Student: The target is the type III secretion low calcium response chaperone LcrH/SycD from Variovorax: MTSLHSGAERAPNVPAAPDAPGNLDTLLRDLQERVRTVTQRLSEPQLNSIYSAAYNLLQQGAPDRAARMFDMLIGLRPDRARYWHAAGICRRRQEEFAIAVEAFGRAFELDPAFLDCGLMQAESMLLMQRRAEAAQVLDRVEAMAREQGNGPAMARAEGLRELIKGPKA

The starting minibinder is: MSSLARDFLEDFIEPPPEDGNLEILLAALPEGLDDLDPRDRIVALRRQAEAYSGINGGIGELLAFFADNDQAELEEEEA

Modelled complex:
């Protein structure tokens, strides 16, 4: 069973109910579960509809509005790397690089084969002068690109690494 | 220096799945939502959700979801 990426905040030490209060407490929990399920029951086509609207907003040059919709998607399905990646792109376009590093990092953690996440994370780190951290991320990108035989991702990683070194020694 | 790496990498997000052309959703959104205060925006979204419930139930549910999300945000800000 795979846990959600950001599973529910741990409620500290919630004790079992002192006495099982019979059927009333169970009924109340069932009703609360149904309310949460209704708000979380967007079907895959409905989730894809939100994604498509956010995509279109981003293509039209509205990254702030697109980010809001990708944030909704993350709230509904925090285990989807592509949502975190898209949110990171929106934040990058708004030059919010600290937030972009976080979003790309979560996407890359969820899917280590999604190398664009690592590349964009490293780029955002470089824009914040976090060169050592960017190099560590690029090491992971290059290792996975090698496993995949992914020449284009390797070339992009090498290009970013040259920016760490500068144009000359 | 702020744009150095950005100028180097072109960004890209994955295109939506096959049903990703959502001109219907974009056309269903009330005009000028960003110019409305939060309460008026919520009302506009709920009115539109009701209008779509008999036409396209999936779009109606999405519009209602947007309104409920905005309502929750408004309540957190005013709490």
């Amino acid at each position: 069973m795979t846990s959600l990426h950001s599973g529910a905040e741990r409620a500290p030490n919630v004790p079992a109910a002192p006495d099982a209060p019979g059927n009333l407490d169970t009924l109340l929990r069932d009703l609360q579960e149904r309310v949460r399920t209704v708000t979380q029951r967007l079907s895959e086509p409905q989730l894809n509809s939100i994604y498509s609207a956010a995509y279109n907003l981003l293509q039209q040059g509205a990254p702030d509005r697109a980010a809001r919709m990708f944030d909704m998607l993350i709230g509904l399905r925090p285990d989807r790397a592509r949502y975190w990646h898209a949110a990171g792109i929106c934040r990058r376009r708004q030059e919010e690089f600290a937030i972009a590093v976080e979003a790309f990092g979560r996407a890359f953690e969820l899917d280590p084969a999604f190398l664009d996440c690592g590349l964009m994370q490293a780029e955002s780190m470089l824009l914040m002068q976090r060169r050592a951290e960017a190099a560590q991320v690029l090491d992971r990108v290059e290792a996975m690109a090698r496993e995949q035989g992914n020449g284009p991702a390797m070339a992009r990683a090498e290009g970013l690494r040259e920016l760490i070194k500068g144009p000359k020694a | 220096m702020s744009s150095l790496a950005r100028d180097f990498l072109e960004d890209f997000i994955e295109p939506p799945p096959e049903d990703g052309n959502l001109e219907i959703l974009l056309a269903a959104l009330p005009e000028g939502l960003d110019d409305l205060d939060p309460r008026d925006r919520i009302v506009a979204l709920r009115r539109q959700a009701e209008a779509y419930s008999g036409i396209n139930g999936g779009i109606g549910e999405l519009l209602a979801f947007f309104a409920d999300n905005d309502q929750a945000e408004l309540e957190e800000e005013e709490a």

Tutor: Every structure and effect on binding here comes from a model's predictions, not from measurement.

Student: What does L22A/N69S do to the binder?

Tutor: The starting design cannot be placed reliably, so its contacts are unknown. The mutant ranks higher and becomes the reference. Ala22 rests against target Ser52 and Ala53, while Ser69 grazes target Met72. A small residue may let the binder's second helix sit closer, though neither mutation is tested alone.

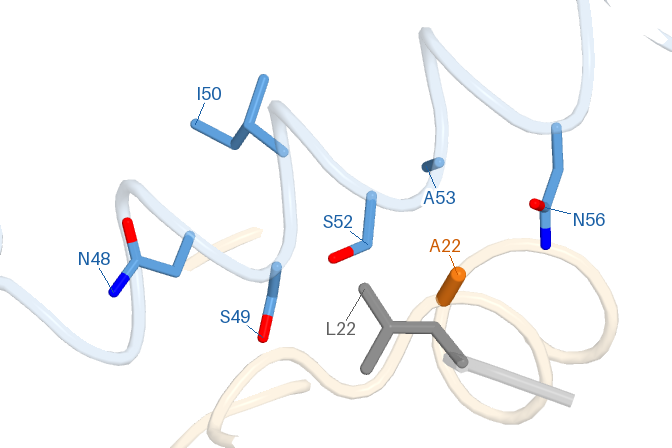
L22A, with the old side chain gray, the new one orange, and target residues including Ser52 and Ala53 blue. In every panel, a dashed line is a polar contact in that particular model; the text follows the consensus of the predictions, so the two can differ.

Student: How about A5E/D11W/P16Q/G54S?

Tutor: Loop residue Asp11 forms salt bridges with target Arg92 and Arg93, and Pro16 lies against target Tyr51, Ser52 and Tyr55. Ala5 skims target Glu123 and Leu163; Gly54 has no lasting contact. The mutant is predicted to bind far more weakly, with no reliable placement. Losing the charge pairing or the proline's fit could explain it.

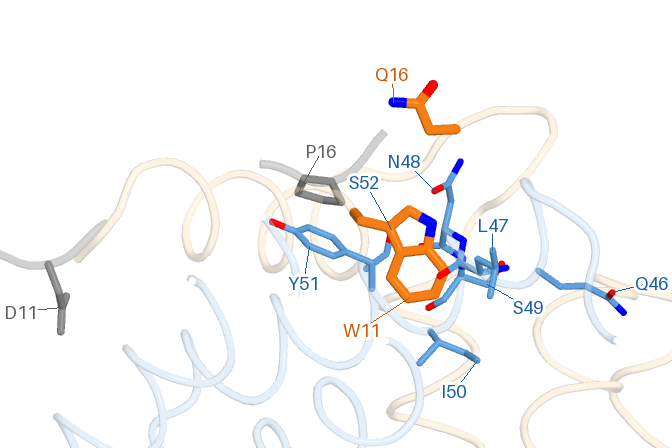
D11W and P16Q overlaid on the reference, near target Tyr51 and Ser52.

Student: And F8W/P17A/L26A/S53G?

Tutor: Phe8 contacts target Gly159 and Leu160, Pro17 meets target Asn48, and Leu26 covers target Ala53 and Leu57. Ser53 has no regular partner. By the model, this one is much less likely to bind, and its position is uncertain. Tryptophan may crowd its site, or Ala26 may leave a hydrophobic gap.

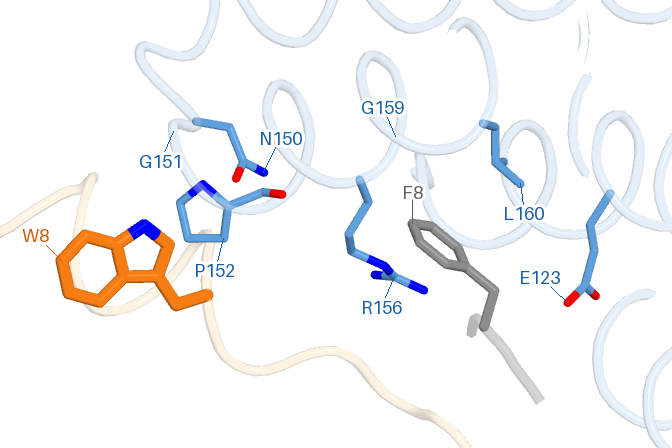
F8W overlaid on the reference, near target Gly159 and Leu160.

Student: What about L29G/S53I/F66Y/A72K?

Tutor: Phe66, in the fourth helix, nestles among target Ile50, Met69 and Met72, and Leu29 brushes that Met69. Binder Ser53 and Ala72 make no sustained contact. The mutant ranks lower, without a dependable pose. Tyrosine's hydroxyl may suit that greasy patch poorly, but the other mutations could contribute.

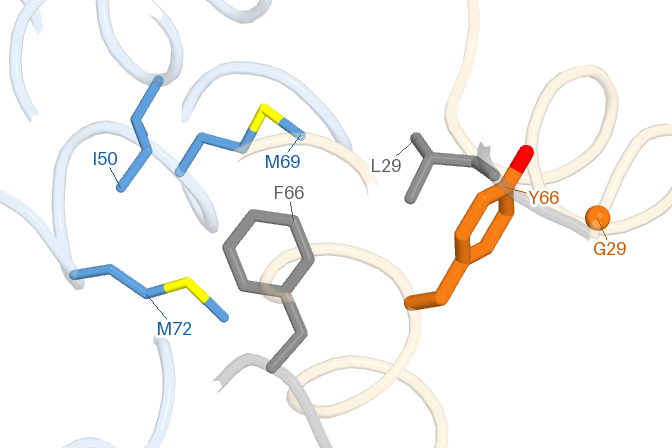
F66Y and L29G overlaid on the reference, with target Ile50, Met69 and Met72.

Student: How does L4I/E14D/P17L/L62E fare?

Tutor: Leu62 sits against target Leu42, Gln46 and Ile50. Glu14 makes a backbone hydrogen bond to target Tyr51, Pro17 touches target Asn48, and Leu4 has no consistent contact. The combination is predicted to be strongly deleterious, and no clear complex emerges. Burying Glu62's charge among hydrophobic residues is one plausible cost.

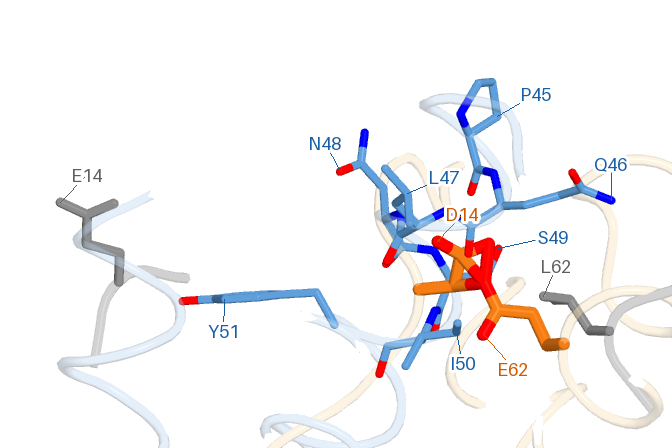
E14D and L62E overlaid on the reference, near target Gln46, Ile50 and Tyr51.

Student: What happens with D19S/N21H/L26S/F65Y?

Tutor: Asp19 hydrogen-bonds to target Asn48, and Asn21 has a backbone hydrogen bond to target Ser49. Leu26 covers target Ala53 and Leu57; Phe65 lies on target Leu42 and Leu76. Predicted binding is weaker, with the pose unresolved. Adding hydroxyls at two hydrophobic sites may be responsible.

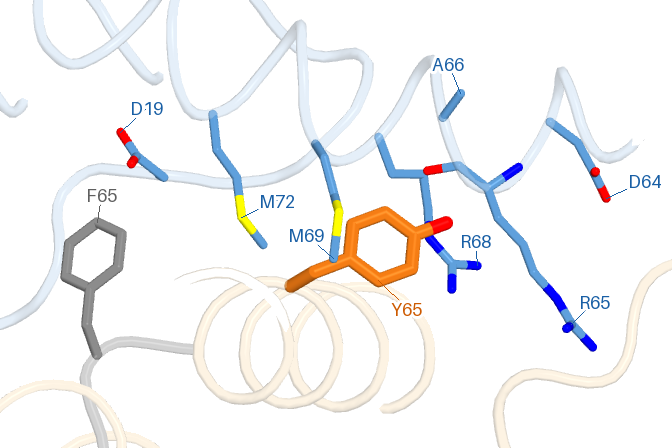
F65Y overlaid on the reference, near target Arg68, Met69 and Met72.

Student: And L9I/E31P/L33Y/S69N?

Tutor: Leu9 touches target Leu119, Glu123 and Arg156, with a backbone hydrogen bond to target Arg92. Ser69 grazes target Met72, while Glu31 and Leu33 lack steady partners. This mutant is predicted to bind far more tightly and becomes the reference.

Ile9 contacts target Leu119, Met120 and Glu123, and the restored Asn69 rests on target Met72, so Ser69 is evidently dispensable. Tyr33 skims target Arg68 and Met72; Pro31 stays uninvolved. Elsewhere, binder Asp34 reaches target Arg65, and binder Asp68 forms a salt bridge with target Arg41. The gain may be spread across these changes.

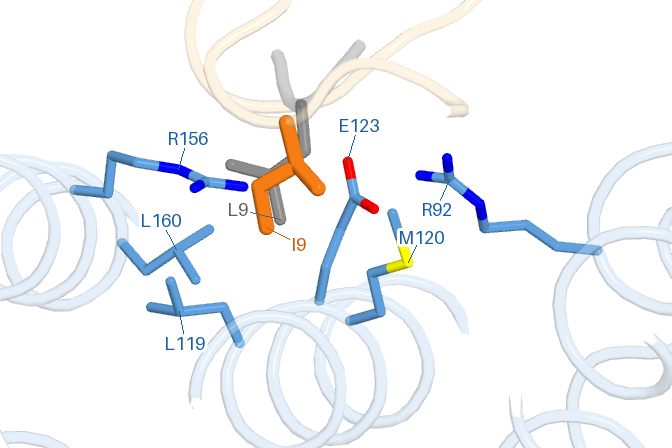
L9I, with target Leu119, Met120 and Glu123.

Student: What does E10D/P15L do?

Tutor: Both contacts are light: Glu10 with target Arg92, Met120 and Arg156, and Pro15 with target Tyr51 and Tyr55. The mutant ranks far lower and has no trustworthy pose. Such faint contacts hardly explain that; proline's restraint on the loop may matter more.

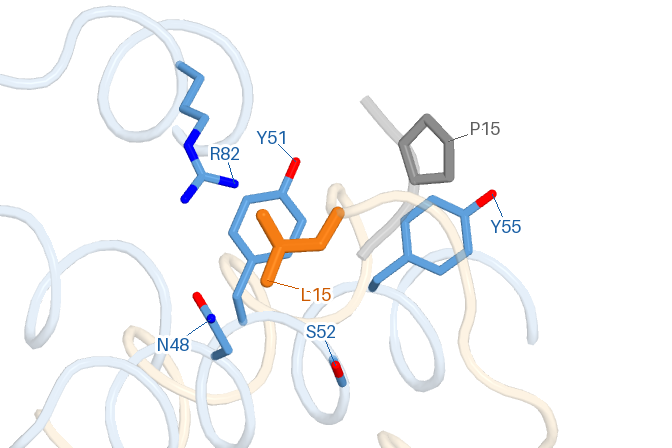
P15L overlaid on the reference, near target Tyr51 and Tyr55.

Student: How about L4A/D11W/L26V/R41E?

Tutor: Leu4 now contacts target Leu163, and Leu26 still covers target Ala53 and Leu57. Asp11 pairs with target Arg92 and Arg93, while binder Arg41 sits near the like-charged target Arg68. Binding is much less likely, by the model, and placement is unclear. Any relief of repulsion is probably outweighed by lost salt bridges or reduced packing.

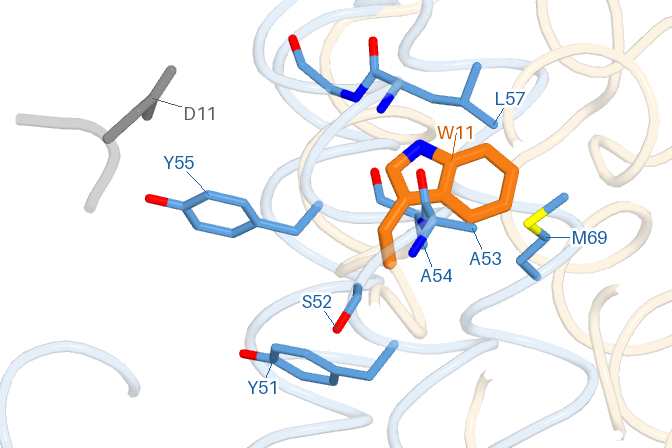
D11W overlaid on the reference, with target residues including Tyr55, Leu57 and Leu58.

Student: And P15M/E76S?

Tutor: Pro15 brushes target Tyr51 and Tyr55; Glu76 has no persistent contact. The pair is predicted to be highly deleterious, leaving no settled pose. Suspicion again falls on losing the proline, although it is not isolated.

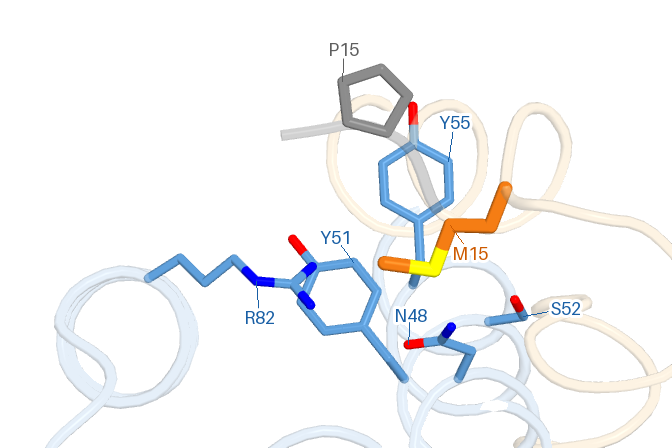
P15M overlaid on the reference, near target Tyr51 and Tyr55.

Student: What about P16S?

Tutor: Pro16 fits against target Tyr51, Ser52 and Tyr55. The mutant ranks far lower and cannot be placed with confidence. Proline both stiffens a loop and stacks well on aromatic rings. Serine, like the earlier glutamine, probably gives up both advantages.

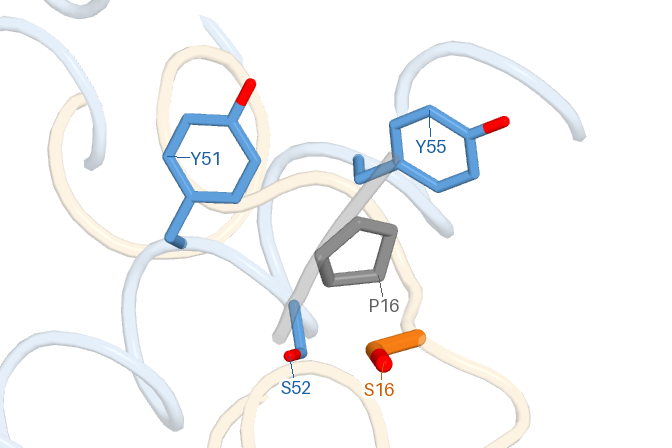
P16S overlaid on the reference, with target Tyr51, Ser52 and Tyr55.

Student: How does E14Q fare?

Tutor: Glu14 has that backbone hydrogen bond to target Tyr51. Predicted binding is much weaker, with no dependable pose. The contacts don't explain this, since glutamine keeps the same backbone. Charge and reach might both matter, as the shorter Asp14 also appeared in a lower-ranked mutant.

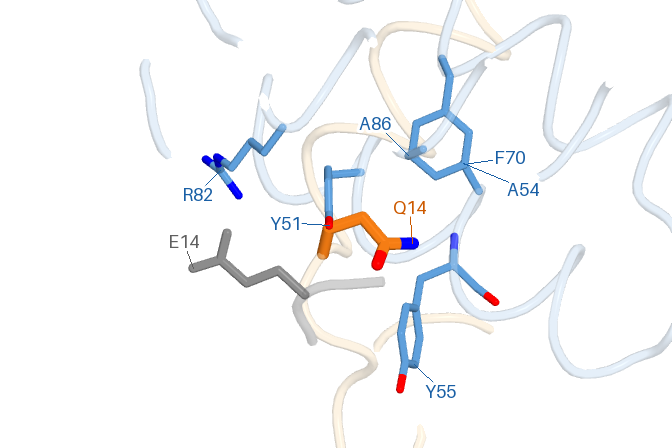
E14Q overlaid on the reference, near target Tyr51, Tyr55 and Arg82.

Student: And I9L/P15N/L25I/G58A?

Tutor: Ile9 contacts target Leu119, Met120 and Glu123, and Leu25 leans on target Ile50. Pro15 skims the target tyrosines, and Gly58 grazes target Gln46. The model finds this mutant far less likely to bind and gives no clear placement. It reverses L9I and again removes Pro15, so either could contribute, as could the other mutations.

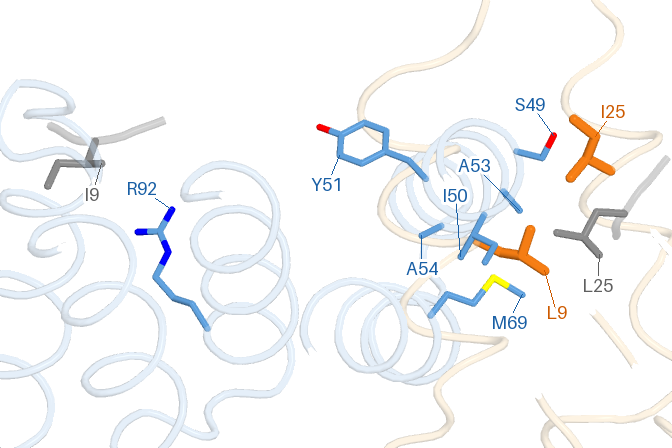
I9L and L25I overlaid on the reference, with target Ile50 and Arg92.

Student: What does F65E do?

Tutor: Phe65 lies against target Arg41, Leu42, Met72 and Leu76. The mutation is predicted to be deleterious. Glu65 keeps these neighbours and gains a salt bridge with target Arg41, but that apparently cannot repay replacing a nonpolar ring on a hydrophobic patch. The earlier Tyr65 result also fits a preference for nonpolar groups.

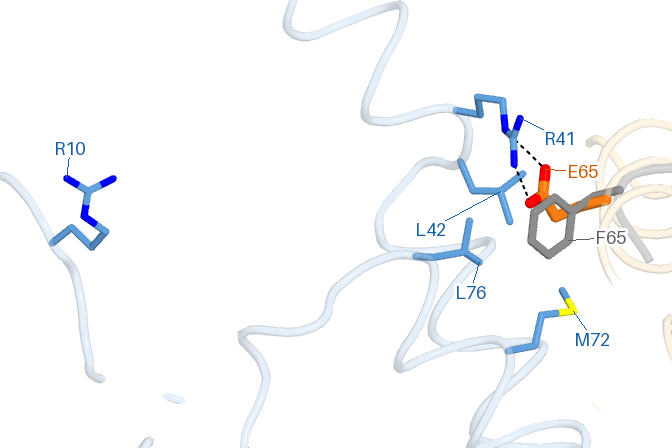
F65E, with target Arg41, Leu42, Met72 and Leu76.

Student: What about G20K?

Tutor: Gly20, in the second helix, lightly touches target Pro45, Asn48, Ser49 and Ser52. The mutant is predicted to bind more tightly and becomes the reference. Lys20 has no steady target contact, so the effect is probably indirect, perhaps through a more stable helix.

Binder Asp11 gains contact with target Met120, Pro15 settles on target Tyr55, and Asp19 hydrogen-bonds to target Ser49. Meanwhile, binder Ile13, Glu14 and Pro17 lose their links to target Phe70, Tyr51 and Asn48, respectively.

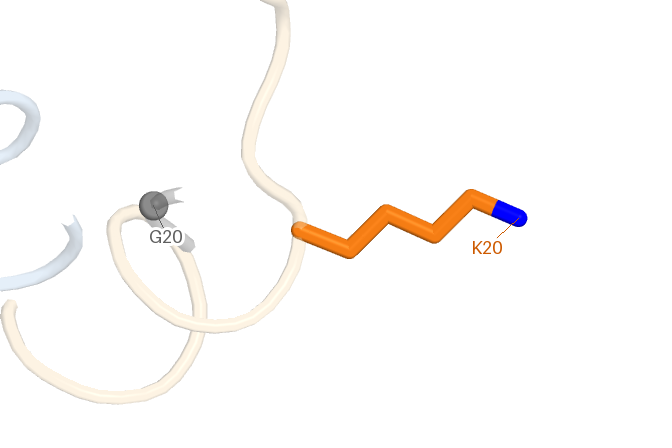
G20K, with the previous binder overlaid on the new pose and no target residue near enough to draw.

Student: Which design is best overall?

Tutor: That one, which ranks far above the start and has a confidently predicted interface. It carries L9I/G20K/L22A/E31P/L33Y: MSSLARDFIEDFIEPPPEDKNAEILLAALPPGYDDLDPRDRIVALRRQAEAYSGINGGIGELLAFFADNDQAELEEEEA

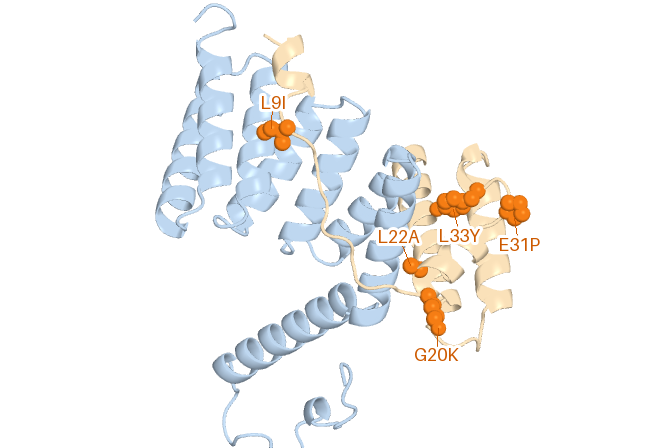
The final complex, with the target pale blue, the binder pale orange, and side chains that differ from the start as orange spheres.

Student: So what does this target want from a binder?

Tutor: The predictions favor an extended loop backed by helical packing. In the loop, they favor hydrophobic Phe8 against target Gly159, Leu160 and Leu163, Ile9 against target Met120, and Ile13 against target Tyr55, Ala86 and Ile89. Acidic Asp11 pairs with target Arg92 and Arg93. Glu14, Pro15 and Pro16 are best kept, with the prolines on target Tyr55.

On the helices, they favor a helix-friendly residue such as Lys20, small Ala22 beside target Ser52 and Ala53, and nonpolar Leu25, Leu26, Leu62, Phe65 and Phe66 over target Leu42, Ile50, Leu57, Met69, Met72 and Leu76. Binder Asp34 and Asp68 complement target Arg65 and Arg41.

They disfavor replacing those loop prolines, removing acidic charge at 11 or 14, and putting polar groups on the hydrophobic patch, even for a salt bridge. Single mutations support this at 14, 16, 20 and 65; the rest is inferred from combinations and modelled contacts.